# Side-chain changes in a nanobody against a RelE/ParE family toxin

The target was a type II toxin-antitoxin system RelE/ParE family toxin from Actinomycetes.

Target sequence: MSDSLWPVRLSPKALAVLDVLPEHAREMLRDVMDIAGRDPWSFPPFDSRDPDGEDVRAAAVGHLTAVYWINRPAGRLYVIDVIWLG

Starting nanobody, numbered sequentially along the chain: QVQLQESGGGLVQPGGSLRLSCAASGFTLSNDYISWVRQAPGEGREWVSTIIGKYDSMYYADSVKGRFTIARDNVKNTLYLLMDSLKSDDTAVYYCARGPFRRDGGTYWGQGTQVTVSS

In silico complex, binder last:
Amino acid sequence: MSDSLWPVRLSPKALAVLDVLPEHAREMLRDVMDIAGRDPWSFPPFDSRDPDGEDVRAAAVGHLTAVYWINRPAGRLYVIDVIWLG
Amino acid sequence: QVQLQESGGGLVQPGGSLRLSCAASGFTLSNDYISWVRQAPGEGREWVSTIIGKYDSMYYADSVKGRFTIARDNVKNTLYLLMDSLKSDDTAVYYCARGPFRRDGGTYWGQGTQVTVSS
Repeated sequence: MSDSLWPVRLSPKALAVLDVLPEHAREMLRDVMDIAGRDPWSFPPFDSRDPDGEDVRAAAVGHLTAVYWINRPAGRLYVIDVIWLG
Repeated sequence: QVQLQESGGGLVQPGGSLRLSCAASGFTLSNDYISWVRQAPGEGREWVSTIIGKYDSMYYADSVKGRFTIARDNVKNTLYLLMDSLKSDDTAVYYCARGPFRRDGGTYWGQGTQVTVSS
């Protein structure tokens, strides 16, 4: 557990959203993904009704939600989408 | 009963191309997590690519990004791996796998198809 810093990658969809986020929302994204990188399962599942979805999580802060996939074989987190509600 | 059958492997020269197929039965690809994983002789298994059908998103290991493309055909219920610019380091048995890679199992694996990149 002590060396479990998971690198984070953004999908093309997430990168497109990042390009239009205001500065404070970009800081929120960095902050939640730093937390997720240290403890990937600390945020709740994005879809709790999906029996196979335990590795897709929703990291929310204010009006920003980062949806990410925990890629266990690769040891990396992949941000599927970023939802920004202004 | 979930079954996965890989095909399309073979012997190819460096710089060549192959298309691997993974025919699925007993489930529908449209909403599942389906991956390609490879294993070279004497090596552990290496993740290659995943499609997450529910989110229509595709992911690749750094070693294959830009050269490999994962795709699916929901009518044929078949997953593909289109491999271009093949290198000797790509030599491996390629497996398709369904489901999350949980510690307690629950992942379904095909039997694999051999890809050999050799001059």

All structures and binding outcomes here were predicted by computation rather than measured.

## Design 1: Lys54 to Ser and Arg102 to Pro

According to the prediction, changing Lys54 to Ser and Arg102 to Pro made the binder worse at holding the target. Lys54, in the binder's CDR2 loop, had formed salt bridges with target Asp47 and Asp50, while Arg102 in CDR3 had rested against target Glu54. The variant could not be placed reliably. Removing positive charges beside acidic residues was a plausible cause, though neither change could be blamed individually. The starting design remained the current lead.

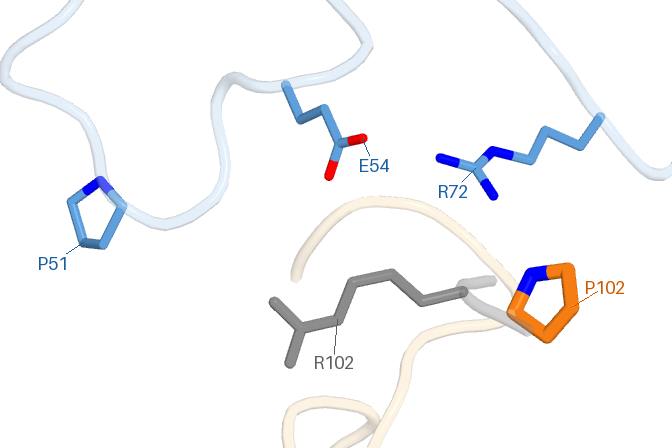
Arg102 to Pro, with the old side chain in gray, the new one in orange, and target Pro51, Glu54 and Arg72 in blue. Each close-up shows one of several predicted models, with close polar atoms joined by dashes; a bond that most other predictions lack is treated as absent in the text.

## Design 2: Tyr33 to Gln

For Tyr33 to Gln, the model indicated improved binding to the target. The CDR1 tyrosine had leaned on target Val56, whereas glutamine lay against target Trp69. A slimmer, more flexible side chain may have fitted this spot more easily. This design became the current lead.

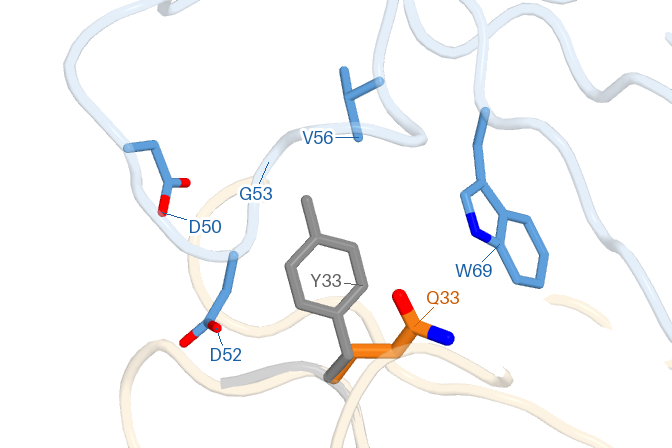
Tyr33 to Gln, with target Asp52, Val56 and Trp69.

## Design 3: Tyr55 to Gln

Computing Tyr55 to Gln gave much weaker binding to the target. This CDR2 tyrosine had covered a hydrophobic patch formed by target Phe46, Val56 and Ile80, and the variant had no dependable bound arrangement. A polar amide was probably a poor substitute for a broad ring on that surface. The lead kept Tyr55.

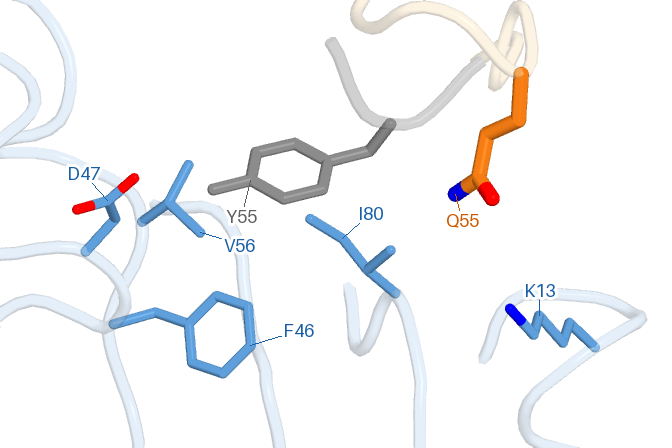
Tyr55 to Gln, laid onto the earlier design's pose, with target Phe46, Val56 and Ile80.

## Design 4: Asp32 to Ser and Lys54 to Arg

The variant with Asp32 to Ser and Lys54 to Arg outperformed the current lead in predicted binding. In CDR1, Asp32 had lacked a consistent partner in the lead, and serine only grazed target Asp52. Arg54 preserved the salt bridges to target Asp47 and Asp50 and added packing against Asp50. Binder Gln33 left target Trp69 and hydrogen-bonded through its backbone to Asp52.

Less negative charge near an acidic loop could have helped, as could arginine's broader charged group, but the two were not separated. Both changes were carried forward.

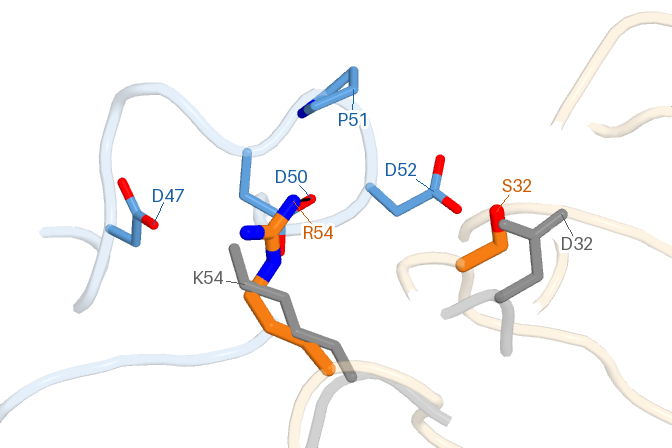
Asp32 to Ser and Lys54 to Arg, with target Asp47, Asp50, Pro51 and Asp52.

## Design 5: Ser32 to Thr

When Ser32 to Thr was introduced into the current lead, predicted binding held roughly steady. Both side chains only brushed target Asp52, so the extra methyl group apparently had little to engage. The lead retained serine.

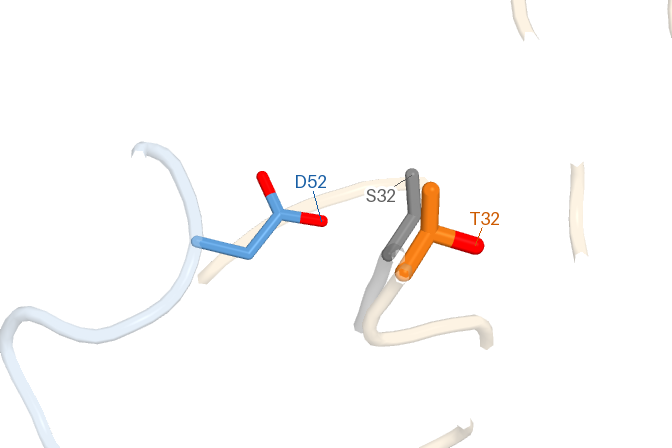
Ser32 to Thr, with target Asp52.

## Design 6: Arg98 to Tyr

The binder bearing Arg98 to Tyr was predicted to engage the target far less tightly than the current lead did. Arg98 in CDR3 had formed a salt bridge with target Asp52, which tyrosine replaced with a hydrogen bond. Binder Gln33 also lost its backbone bond to Asp52, instead packing against and hydrogen-bonding to target Trp69. These new contacts seemingly could not make up for the lost charge pair, and Arg98 stayed.

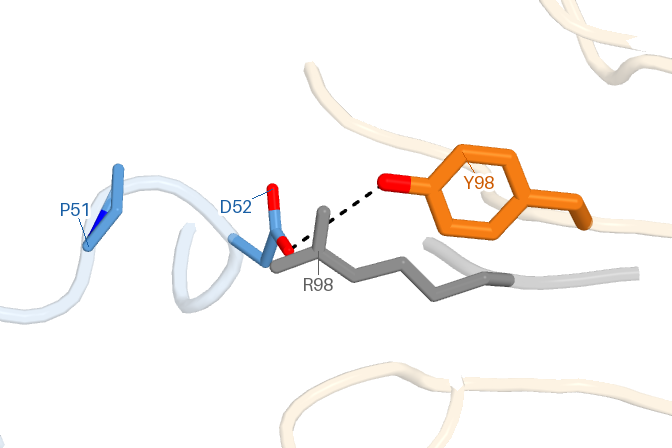
Arg98 to Tyr, with target Pro51 and Asp52.

## Design 7: Tyr55 to His

By the prediction, Tyr55 to His left the binder worse at holding the target. Histidine still met target Phe46 and Ile80 but no longer reached Val56. Its smaller, more polar ring probably covered the hydrophobic patch less fully, although the penalty was milder than with glutamine. The change was dropped.

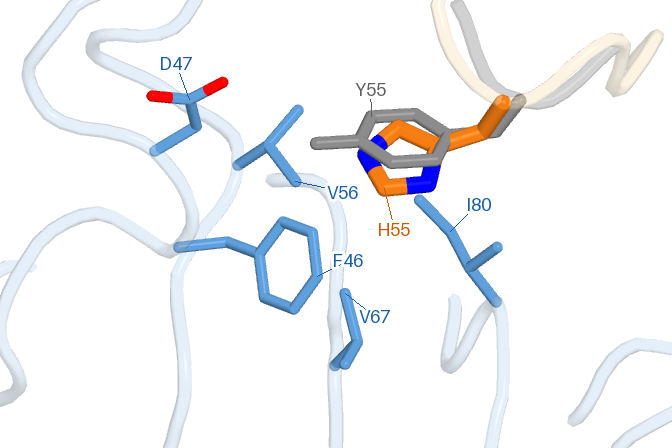
Tyr55 to His, with target Phe46, Val56 and Ile80.

## Design 8: Tyr59 to Asn and Arg98 to Thr

Modelling Tyr59 to Asn with Arg98 to Thr showed impaired binding to the target. Asn59 in CDR2 still lay against target Trp69 and Tyr78, as tyrosine had, but Thr98 lost the salt bridge to target Asp52 and found no lasting partner. Among other shifts, binder Gln33 rearranged its hydrogen bonds, binder Ile52 reached target Ile80, and binder Arg102 stopped packing against target Glu54.

The missing salt bridge echoed Design 6, though the smaller side chain at position 59 might also have contributed. Neither change was kept.

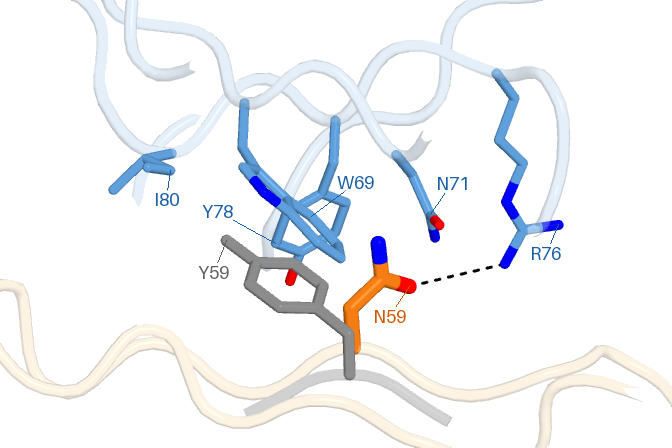
Tyr59 to Asn, with target Trp69, Tyr78 and Ile80.

## Design 9: Tyr55 to Lys and Arg98 to Tyr

Computed binding for Tyr55 to Lys with Arg98 to Tyr was much weaker. The pair removed both the ring that had covered target Phe46, Val56 and Ile80 and the charge that had paired with target Asp52. The variant's placement was too uncertain to reveal new contacts. Arg98 to Tyr had already been very costly alone, so lysine's share could not be judged. The lead was unchanged.

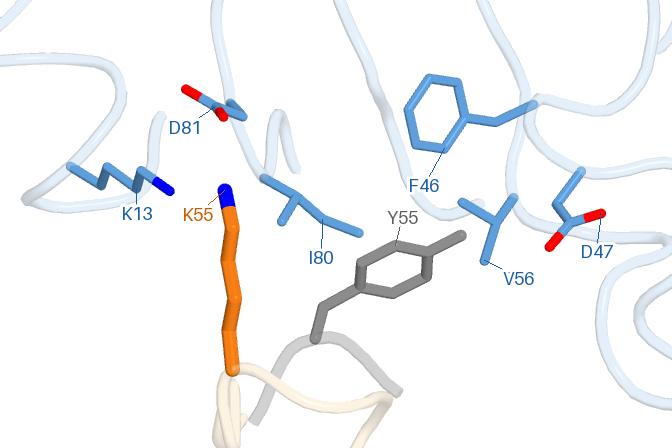
Tyr55 to Lys, laid onto the earlier design's pose, with target Phe46, Val56 and Ile80.

## Design 10: Phe101 to Ala

The Phe101 to Ala variant underperformed the current lead in modelled binding. The CDR3 phenylalanine had sat against target Pro73, whereas alanine merely skimmed target Pro51, Asp52 and Glu54. Neighbouring binder Arg102 also lost its packing and salt bridge with Glu54. A bulky nonpolar group on Pro73 may therefore have helped position this part of CDR3. Alanine was not adopted.

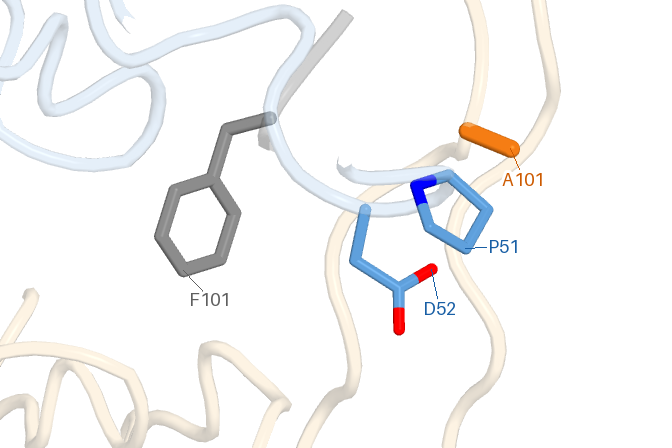
Phe101 to Ala, with the old binder laid onto the new pose, beside target Pro51 and Asp52.

## Design 11: Arg102 to Ser

With Arg102 to Ser placed in the current lead, predicted binding stayed about the same. Arginine had packed against target Glu54 and formed a salt bridge with it, while serine made only glancing contact with target Glu54 and Arg72. That bridge apparently brought little net benefit, perhaps because the positive Arg72 nearby offset the attraction. The lead kept Arg102.

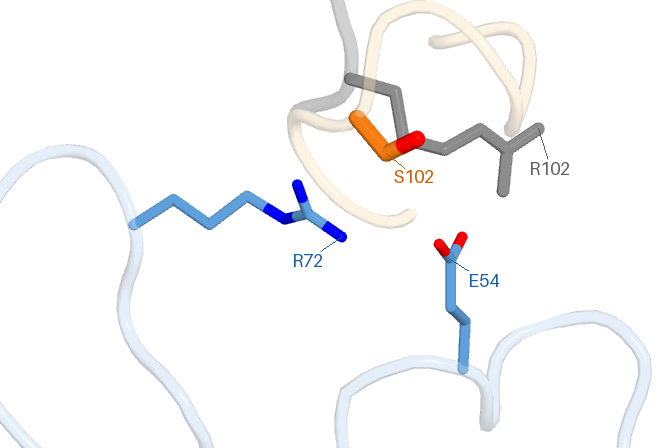
Arg102 to Ser, with target Glu54 and Arg72.

## Design 12: Ser32 to Val and Tyr55 to Leu

The binder carrying Ser32 to Val and Tyr55 to Leu was expected to engage the target less tightly than the current lead. Valine, like serine, hardly met target Asp52. Leucine retained contact with target Phe46 and Ile80 but missed Val56, and binder Pro100 gained packing against target Asp52. The resemblance to the histidine variant suggested incomplete coverage of the patch, although valine's effect was not isolated. Both changes were set aside.

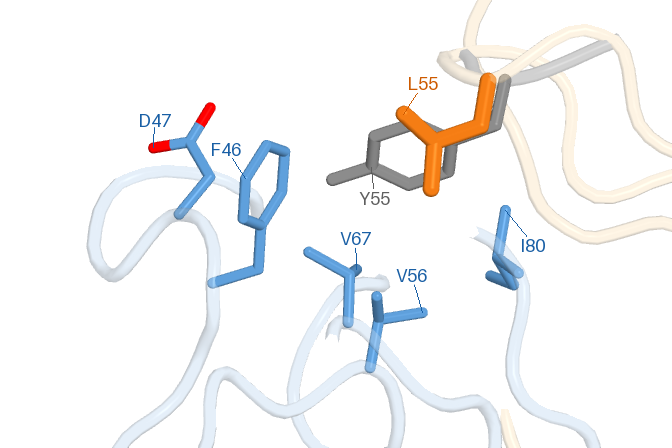
Tyr55 to Leu, with target Phe46, Val56 and Ile80.

## Design 13: Gly99 to Lys

According to the prediction, Gly99 to Lys worsened the binder's hold on the target. The CDR3 glycine had scarcely contacted target Asp52. Lysine packed against it, formed a salt bridge with it and hydrogen-bonded to the backbone of target Pro51, while binder Gln33 gained contact with target Trp69. These added contacts did not explain the decline. The loop may have needed glycine's backbone freedom, and the lead kept Gly99.

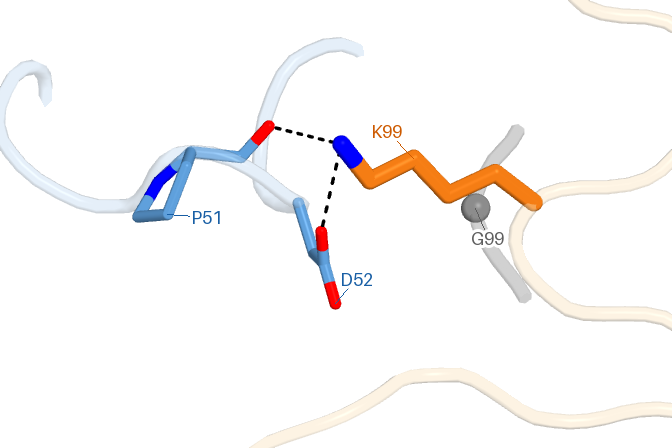
Gly99 to Lys, with target Pro51 and Asp52.

## Design 14: Ile52 to Leu and Phe101 to Leu

For Ile52 to Leu with Phe101 to Leu, the model returned improved binding to the target. Binder Ile52 in CDR2 had rested on target Trp69, and leucine extended that contact to target Ile80. Leu101 sat against target Pro73 as phenylalanine had, while binder Arg102 lost its packing against target Glu54.

Wider hydrophobic coverage from position 52 was one possible explanation, but neither change was tried alone. The double variant became the current lead.

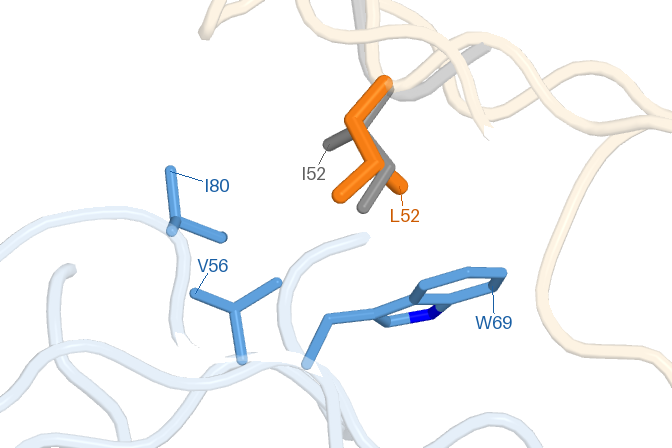
Ile52 to Leu, with target Val56, Trp69 and Ile80.

## Design 15: Arg54 to Ser

The computation for Arg54 to Ser gave weaker binding to the target. In the current lead, arginine had lain against target Asp50 and formed a salt bridge with it, whereas serine barely reached it. Together with Design 1, this suggested that the position needed a long, positively charged side chain. Arg54 was retained.

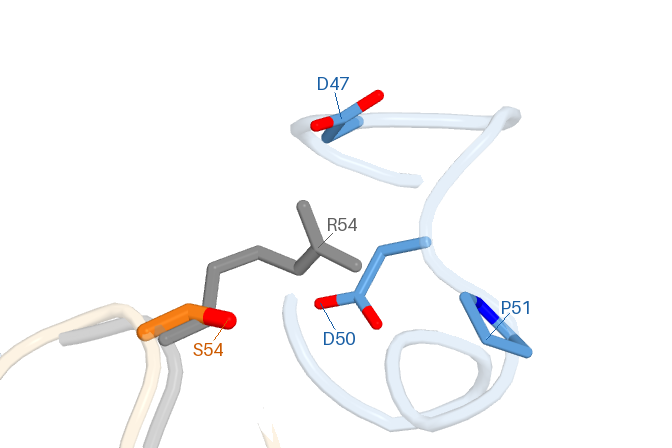
Arg54 to Ser, with target Asp47, Asp50 and Pro51.

## Design 16: Asn31 to Tyr

The Asn31 to Tyr variant roughly paralleled the current lead in predicted binding. At this CDR1 position, both residues had only marginal contact with target Asp50 and Asp52, so the larger ring apparently found nothing more to grip. The change was not carried forward.

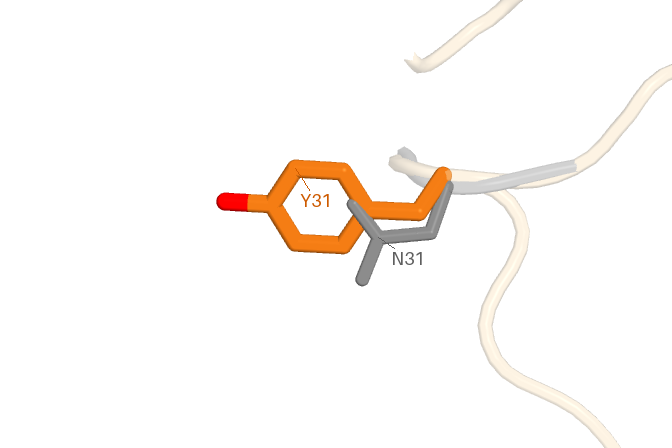
Asn31 to Tyr, with no target residue close enough to be drawn.

## The final design

Design 14 was the best overall, with far better predicted binding than the start. It carried Asp32 to Ser, Tyr33 to Gln, Ile52 to Leu, Lys54 to Arg and Phe101 to Leu.

Final sequence: QVQLQESGGGLVQPGGSLRLSCAASGFTLSNSQISWVRQAPGEGREWVSTILGRYDSMYYADSVKGRFTIARDNVKNTLYLLMDSLKSDDTAVYYCARGPLRRDGGTYWGQGTQVTVSS

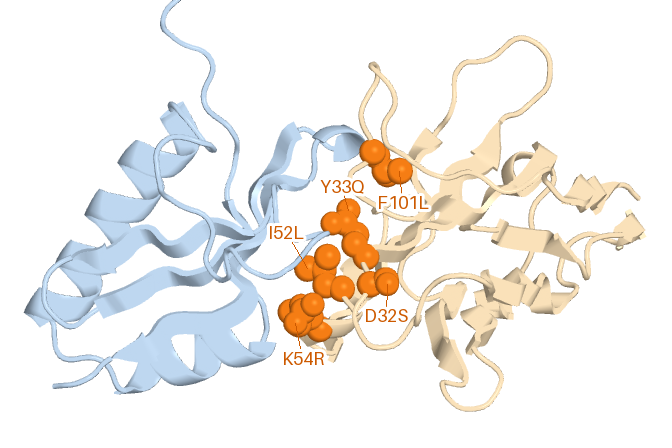
The whole final complex, with the target in pale blue, the binder in pale orange, and side chains that differ from the start as orange spheres.

## What this target wants from a binder

The predictions favored well-placed positive charge facing the target's acidic loop, with binder Arg54 paired to Asp50 and binder Arg98 to Asp52. Every design that removed either charge fared worse. Nearby on the binder, they favored glutamine over tyrosine at position 33 and accepted serine or threonine at 32. Positions 31 and 102 each tolerated the change tried there alone.

On the target's nonpolar surface, they favored binder Tyr55 spanning Phe46, Val56 and Ile80, and a sizeable hydrophobic residue at binder position 101, leucine or phenylalanine, against Pro73. The best design also placed Leu52 across target Trp69 and Ile80, and Tyr59 across target Trp69 and Tyr78. Binder Trp47 met target Asn71, Pro73 and Ala74, binder Thr50 met Trp69, and binder Asp62 paired with target Arg9, though these three binder positions were never varied.

The predictions argued against smaller or nonaromatic replacements for binder Tyr55, neutral residues at 54 or 98, alanine at 101, and lysine at 99, even though that lysine offered an extra salt bridge.